# Side-chain substitutions in a minibinder against DarP

A phenylalanine stood out among the largely charged and polar residues of a helical site on DarP, the dual-action ribosomal maturation protein of Pseudomonadota. A 91-residue minibinder against this site was altered stepwise, and each mutant was compared with its parent, the best design up to that point. All structures and binding effects described here were computed, and none was measured.

Target sequence: MRQEQIYEDDVDENGYRGPSKSQLKREQNALQDLGREMTKLGDEQLKRIGLPDEVLVEIVEFRRMRSFGAQRRQLQLIGKKMRNMDPVAVREAIDRVTGESRAAVALLHRCETLRDQMLAGDEALTKFISEHPEADIPRLRTLVRTARKEREAQKPPKSARELYRYLHDLLEEPISLFAEDDENEE

Starting binder sequence: SDEEELRELLDDIAEYAAERTADYADEPEVKEMAVALKRLRAEPTPERARAFIAAIRRVGEEFGIDLSLMLDALLDRLEEAGLIEPSDRVQ

Predicted starting complex, target first:
């Protein structure tokens, strides 16, 4: 009887059945997939995951590689160095840092859109003021007026950048212990 | 040559794809990808290049397999060989 025809699992010398070659390959592929995803993250996102240094170094090194063969071998190395990590925990960490980054990008786009709308016409500024009574209204009006003037003169857009910064700081979620919602007074 | 470099890449991709899709080797989509690869390797044409790209994407999507490492390398090589346009890289 040919052992190659009937095995999918190896048994050790004590009869204990360890993971099959197929199971080990699936686990390695899963780790390589997580590693591949991490090679696409930015440096700040990678730092927030908290990877072991020996893994982080190899992910960064992957980014310098240009050939498929080199990249494939590097991902195999990354996966090997990840073999004792919990893939569920890694998955969750990747999702956390990308979700936080998506929220930050959404805020960036919201602030860019608001700024551009305020520079294009008075309706956006008036609406924003009505929705944000806490804003420094005189400063907002001055920033918008000055930014429009800078644009007309084709000067560096200092006031437009300051307007963006002000909106970003105002709209970024601060720590708040009051009036976040008004439920359950009763 | 461009064609010789493509065939060398396709040989590497064939081995890699077999490893990544081993659990699904009997599925029609995986078999179709293997056929498309062999056809492209035998005669590199724009039609066969697009067919193989589409087959890779179907397998990746259908079985939740990240084939982007080989797909990205393939797309670069196909564009360098003039077998696809930049617009073909976008899904």
């Amino acid at each position: 009887m040919r052992q190659e025809q009937i095995y999918e699992d190896d048994v050790d010398e004590n009869g204990y059945r360890g993971p099959s070659k197929s199971q080990l390959k699936r686990e390695q592929n899963a780790l390589q997939d997580l590693g591949r995803e991490m090679t696409k993250l930015g440096d700040e996102q990678l730092k927030r995951i908290g990877l072991p240094d020996e893994v982080l170094v190899e992910i960064v090194e992957f980014r310098r590689m240009r050939s498929f063969g080199a990249q494939r071998r590097q991902l195999q190395l990354i996966g090997k160095k990840m073999r004792n990590m919990d893939p569920v925990a890694v998955r969750e960490a990747i999702d956390r840092v990308t979700g936080e980054s998506r929220a930050a990008v959404a805020l960036l786009h919201r602030c860019e859109t608001l700024r551009d709308q305020m520079l294009a016409g008075d309706e956006a500024l008036t609406k924003f003021i009505s929705e944000h009574p806490e804003a420094d209204i005189p400063r907002l009006r001055t920033l918008v007026r000055t930014a429009r003037k800078e644009r007309e003169a084709q000067k560096p857009p200092k006031s437009a950048r300051e307007l963006y910064r002000y909106l970003h700081d105002l709209l970024e979620e601060p720590i708040s212990l009051f009036a976040e919602d008004d439920e359950n007074e009763e | 040559s461009d064609e010789e470099e493509l065939r060398e890449l396709l040989d590497d991709i064939a081995e890699y794809a077999a490893e990544r899709t081993a659990d699904y080797a009997d599925e029609p989509e995986v078999k179709e990808m293997a056929v498309a690869l062999k056809r492209l390797r035998a005669e590199p044409t724009p039609e066969r290049a697009r067919a193989f790209i589409a087959a890779i994407r179907r397998v990746g999507e259908e079985f939740g397999i990240d084939l982007s490492l080989m797909l990205d390398a393939l797309l670069d090589r196909l564009e360098e060989a003039g077998l696809i346009e930049p617009s073909d890289r976008v899904q």

In the starting model, binder helices 1 and 4 gathered around that phenylalanine, target F68, while salt bridges reached target K25, R26, D33, R36 and R72.

## Y16E/L69F

The predicted interaction benefited from Y16E/L69F, and both substitutions were carried forward. In helix 1, binder E16 kept the tyrosine's contacts with target F68 and R72 and added a salt bridge to R72. In helix 4, binder F69 lay against target F68, Q71, R72 and L75 as the leucine had, but exchanged F62 for R36. Binder S68 lost its hydrogen bond to target K40. Charge pairing, a broader nonpolar surface or both could have accounted for the gain.

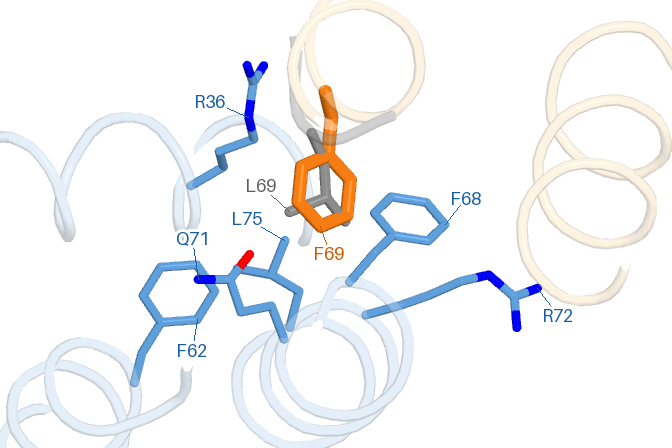
L69F is shown with the old side chain in gray, the new one in orange, and target R36, F62, F68, Q71, R72 and L75 in blue. The close-ups each come from a single predicted structure, whose polar contacts are dashed; only those that persist from model to model count as bonds in the text.

## R20D

The R20D mutant was predicted to bind far more loosely than the parent and was discarded. From helix 1, binder R20 had rested against target N29 and paired with D33, whereas the mutant could not be placed reliably. The aspartate probably replaced attraction to D33 with repulsion.

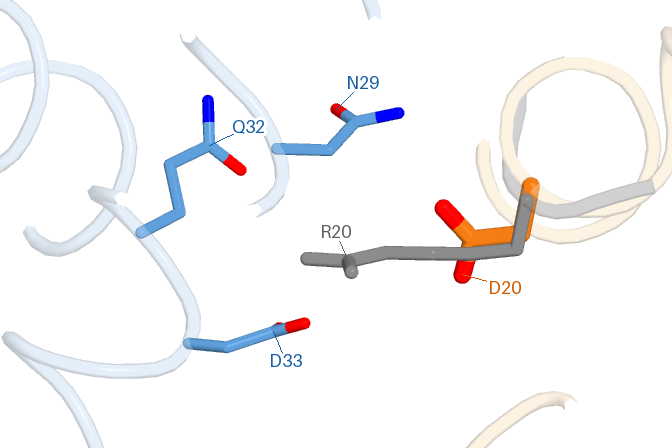
R20D is laid onto the parent's pose beside target N29, Q32 and D33.

## F69A

Once the binder acquired F69A, the modelled complex was much less stable, so phenylalanine stayed. Alanine only grazed target R36 and F68 and gave up Q71, R72 and L75. The binder shifted: its D12 gained a salt bridge to target R73, its R20 left target N29 and approached the like-charged R36, and its S68 lost a hydrogen bond to R36. The ring apparently helped to seat the binder.

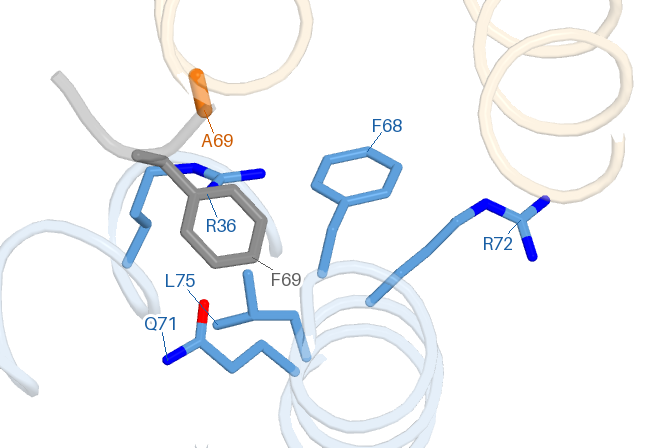
F69A is shown with target R36, F68, Q71, R72 and L75.

## D66N

Taken on its own, D66N favored predicted binding and was retained. This binder loop residue traded a salt bridge with target R36 for a hydrogen bond and close contact with target D33. The aspartate had lain near D33 in the starting model, so a neutral amide plausibly relieved repulsion while supplying a hydrogen-bond donor.

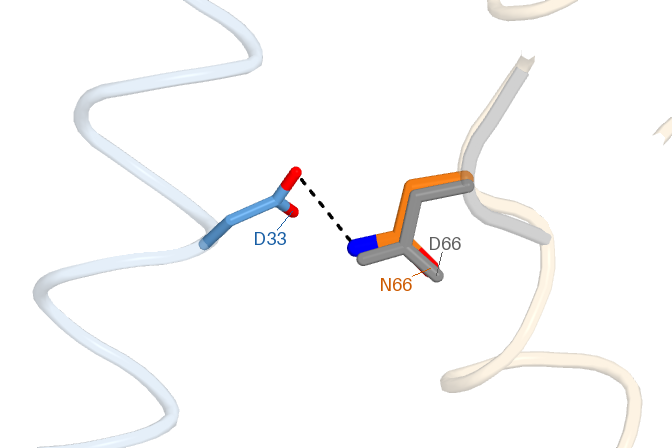
D66N is shown beside target D33, with the old binder laid onto the new pose.

## D23Y/S68Y

With D23Y/S68Y, the computed complex seemed far more loosely bound, and the pair was rejected. Binder loop residue D23 had formed a salt bridge with target R26, despite lying near target E4, and binder S68 in helix 4 had hydrogen-bonded to target R36. No dependable binding mode emerged for the mutant. Lost polar contacts or added bulk at either position may have been responsible.

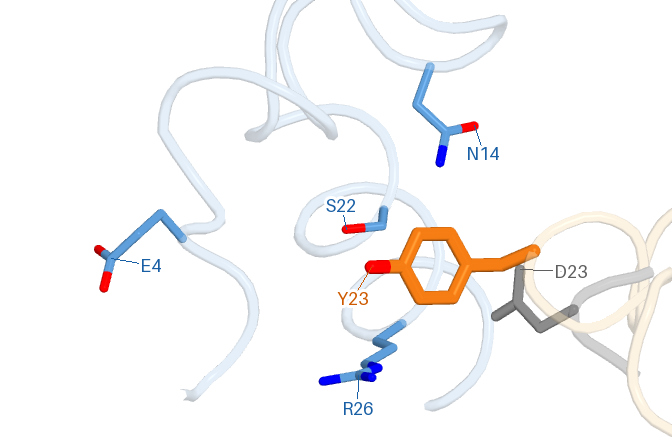
D23Y is shown with target E4, N14, S22 and R26.

## F69M/M70F

The predicted interaction suffered greatly from F69M/M70F, and the parent stood. Both helix 4 residues had touched target F68, with binder F69 also covering the surrounding patch, but the mutant's placement was uncertain. A ring at position 70 seemingly could not replace one at 69, although the two effects were not separated.

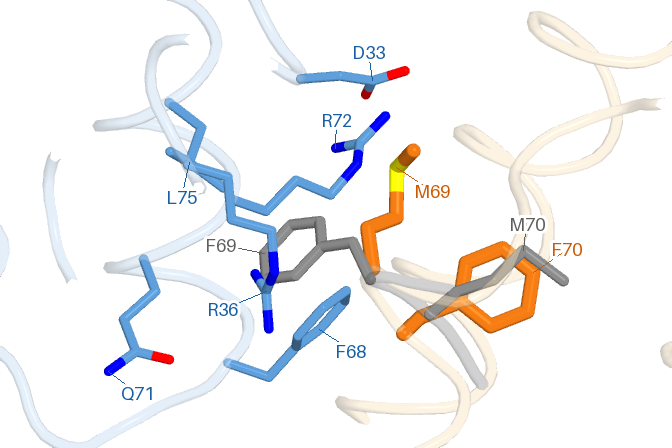
F69M/M70F is shown with target D33, R36, F68, Q71, R72 and L75.

## D72E

The D72E mutant was expected to bind on a par with the parent and was not adopted. In helix 4, the longer acid preserved the salt bridge to target R36 and added one to K40. Exposed ion pairs often contribute little, which may explain the lack of benefit.

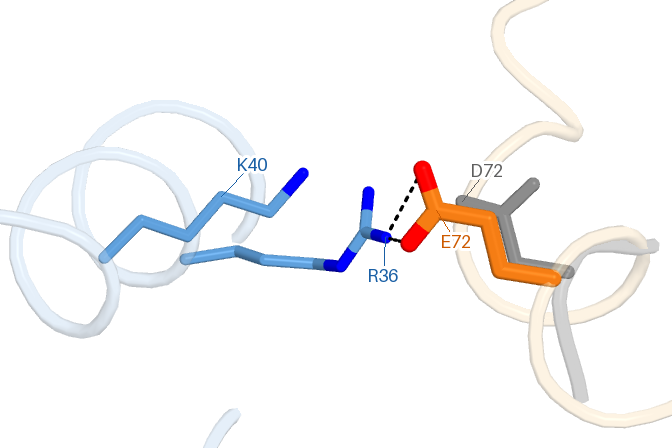
D72E is shown with target R36 and K40.

## I13K/F69R

Introducing I13K/F69R made the modelled complex much less stable, and neither substitution was kept. Binder I13 in helix 1 and F69 had both leaned on target F68, and the mutant found no convincing orientation. Positive charges were probably ill suited to a nonpolar patch bordered by target R36 and R72.

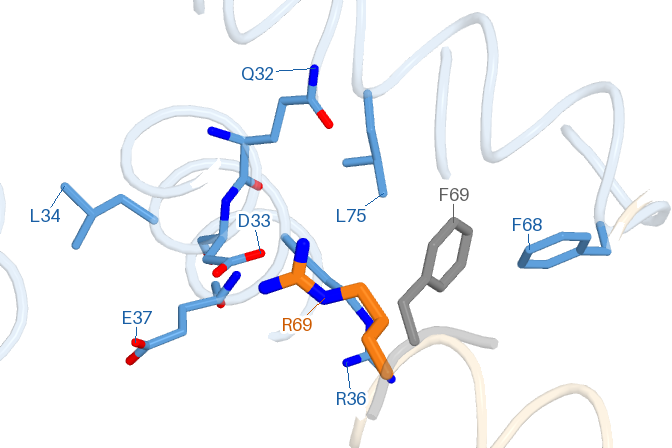
F69R is laid onto the parent's pose among target residues including D33, R36, F68 and L75.

## D88E

By itself, D88E appeared neutral for predicted binding and was set aside. Neither acid at this binder loop position made lasting contact with the target.

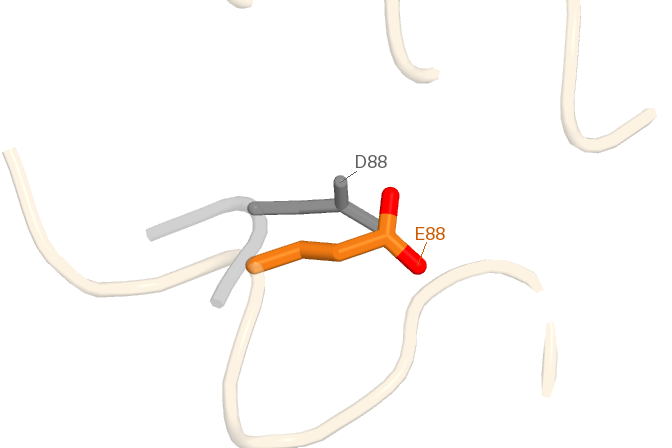
D88E is shown with no target residue near enough to draw.

## I13V/E19D/D72E

With I13V/E19D/D72E, the computed complex seemed more loosely bound, and the parent was retained. Binder V13 still touched target F68, binder D19 in helix 1 kept the salt bridges to target K25 and R72, and binder E72 still paired with target R36. These unchanged contacts did not explain the loss.

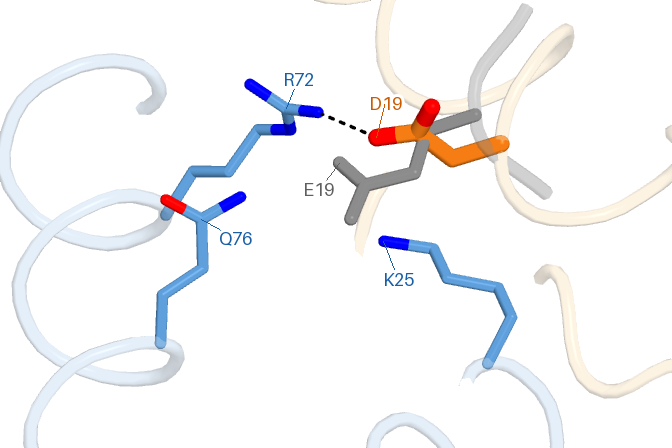
E19D is shown with target K25, R72 and Q76.

## F69L

The predicted interaction suffered severely from the reversion F69L, which was rejected. Leucine still reached target R36, F68 and L75 but lost Q71 and R72. This single substitution isolated the value of phenylalanine in this parent and suggested that hydrophobicity was insufficient without the ring's breadth.

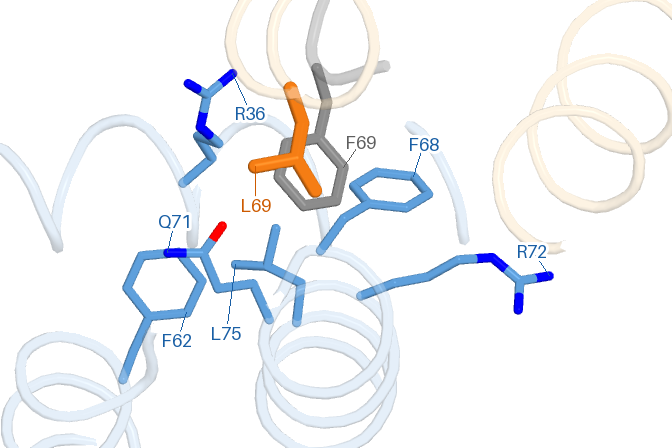
F69L is shown with target R36, F62, F68, Q71, R72 and L75.

## F63H

The F63H mutant roughly matched the parent in predicted binding and was not carried forward. Neither side chain at this position in binder helix 3 engaged the target consistently.

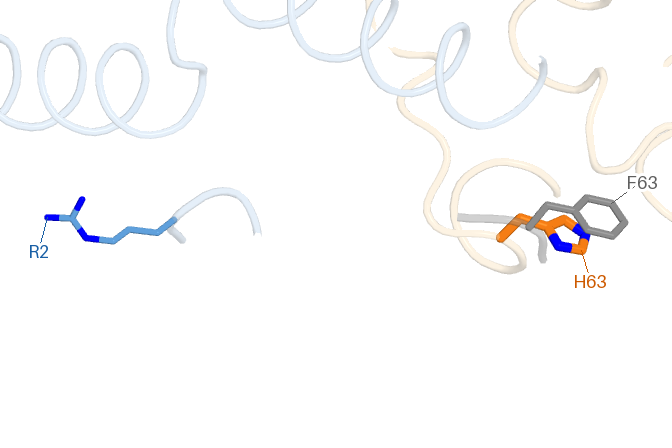
F63H is shown with target R2.

## E19D/A22E/R58E

When the binder acquired E19D/A22E/R58E, the modelled complex became more stable, and this mutant became the parent. Binder D19 kept the salt bridges to target K25 and R72, while packing against K25 gave way to a backbone hydrogen bond. Binder loop position 22, previously without a steady partner, gained a salt bridge to K25. Position 58 in helix 3 made no persistent contact before or after. Added negative charge plausibly suited this basic site, but no single substitution could be credited, and E19D had also appeared in a losing combination.

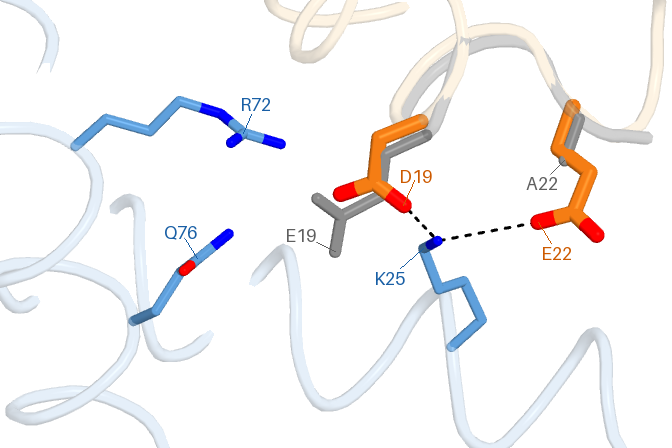
E19D and A22E are shown with target K25, R72 and Q76.

## L9F/D72E

Taken as a pair, L9F/D72E appeared neutral for predicted binding and was not kept. In helix 1, binder F9 touched target F68 as leucine had, and binder E72 again added target K40 to its pairing with R36. Neither the larger side chain nor the extra bridge brought an evident advantage.

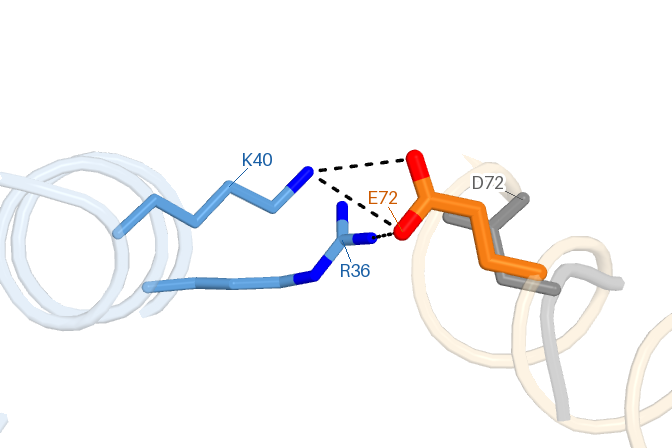
D72E is shown beside target R36 and K40.

## Y24K/E62K/M70A

With Y24K/E62K/M70A, the computed complex seemed about as tightly bound, and the parent stood. Binder positions 24, in a loop, and 62, in helix 3, had no stable target contacts in either form. Binder A70 merely brushed target F68, where methionine had nestled, suggesting that this contact was secondary unless the lysines masked a loss.

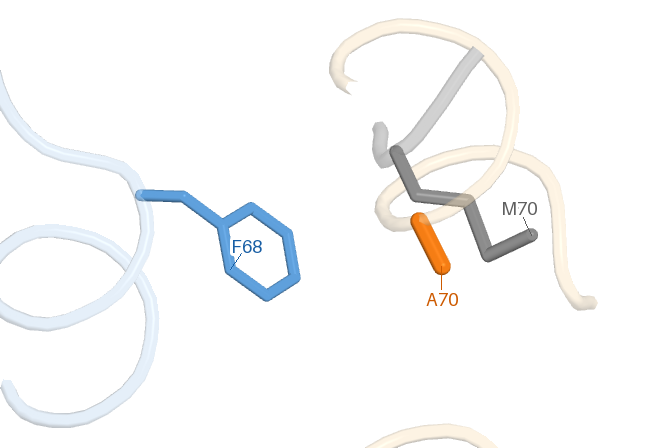
M70A is shown with target F68.

## I56M/A81L

The predicted interaction suffered from I56M/A81L, which was discarded. Neither position, in binder helices 3 and 4 respectively, held a target contact before or after, yet binder D19 lost its salt bridge to target R72. Altered packing within the binder may have spread to the interface.

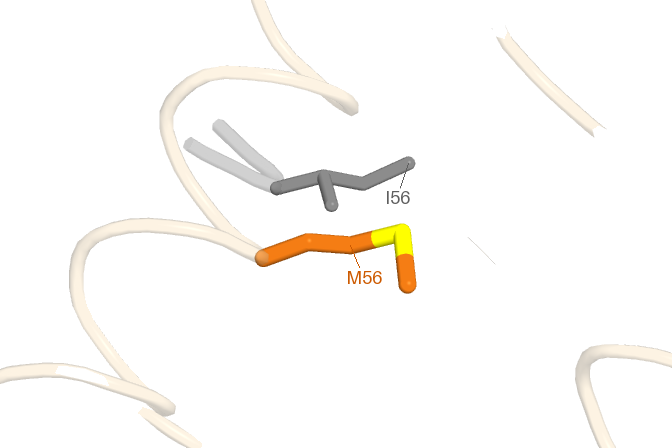
I56M is shown with no target residue near enough to draw.

## What the predictions favored

The best design carried Y16E/E19D/A22E/R58E/D66N/L69F. It was predicted to bind far better than the starting binder, through a confidently modelled interface.

Final binder sequence: SDEEELRELLDDIAEEAADRTEDYADEPEVKEMAVALKRLRAEPTPERARAFIAAIREVGEEFGINLSFMLDALLDRLEEAGLIEPSDRVQ

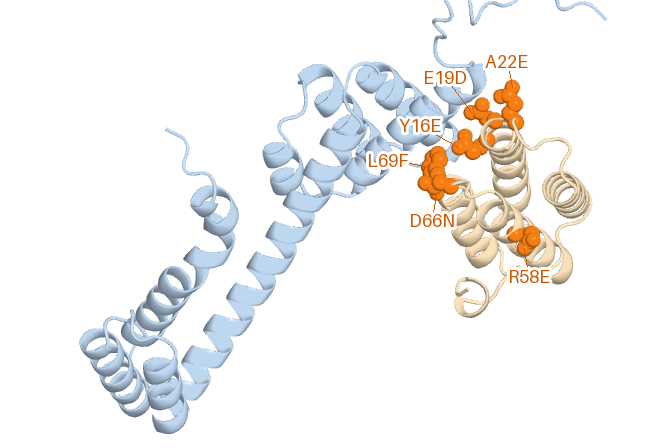
The final complex is shown with the target in pale blue, the binder in pale orange and the side chains that differ from the start as orange spheres.

The predictions favored a nonpolar center with a mostly acidic rim. The clearest preference was for phenylalanine at binder position 69, spanning target R36, F68, Q71, R72 and L75. Binder L9, I13, M70 and A73 surrounded target F68, with some apparent latitude at positions 9 and 70.

At the rim, the favored design set acids at binder positions 15, 16, 19, 22, 23 and 72 against target K25, R26, R36 and R72. Target D33 called for different partners, an arginine at binder position 20 and a neutral amide at 66. The predictions argued against acids facing D33 and against smaller, nonaromatic or charged replacements for binder F69. Less certainly, because they were tested only in pairs, they also disfavored tyrosines at binder positions 23 and 68 and the I56M/A81L substitutions outside the interface.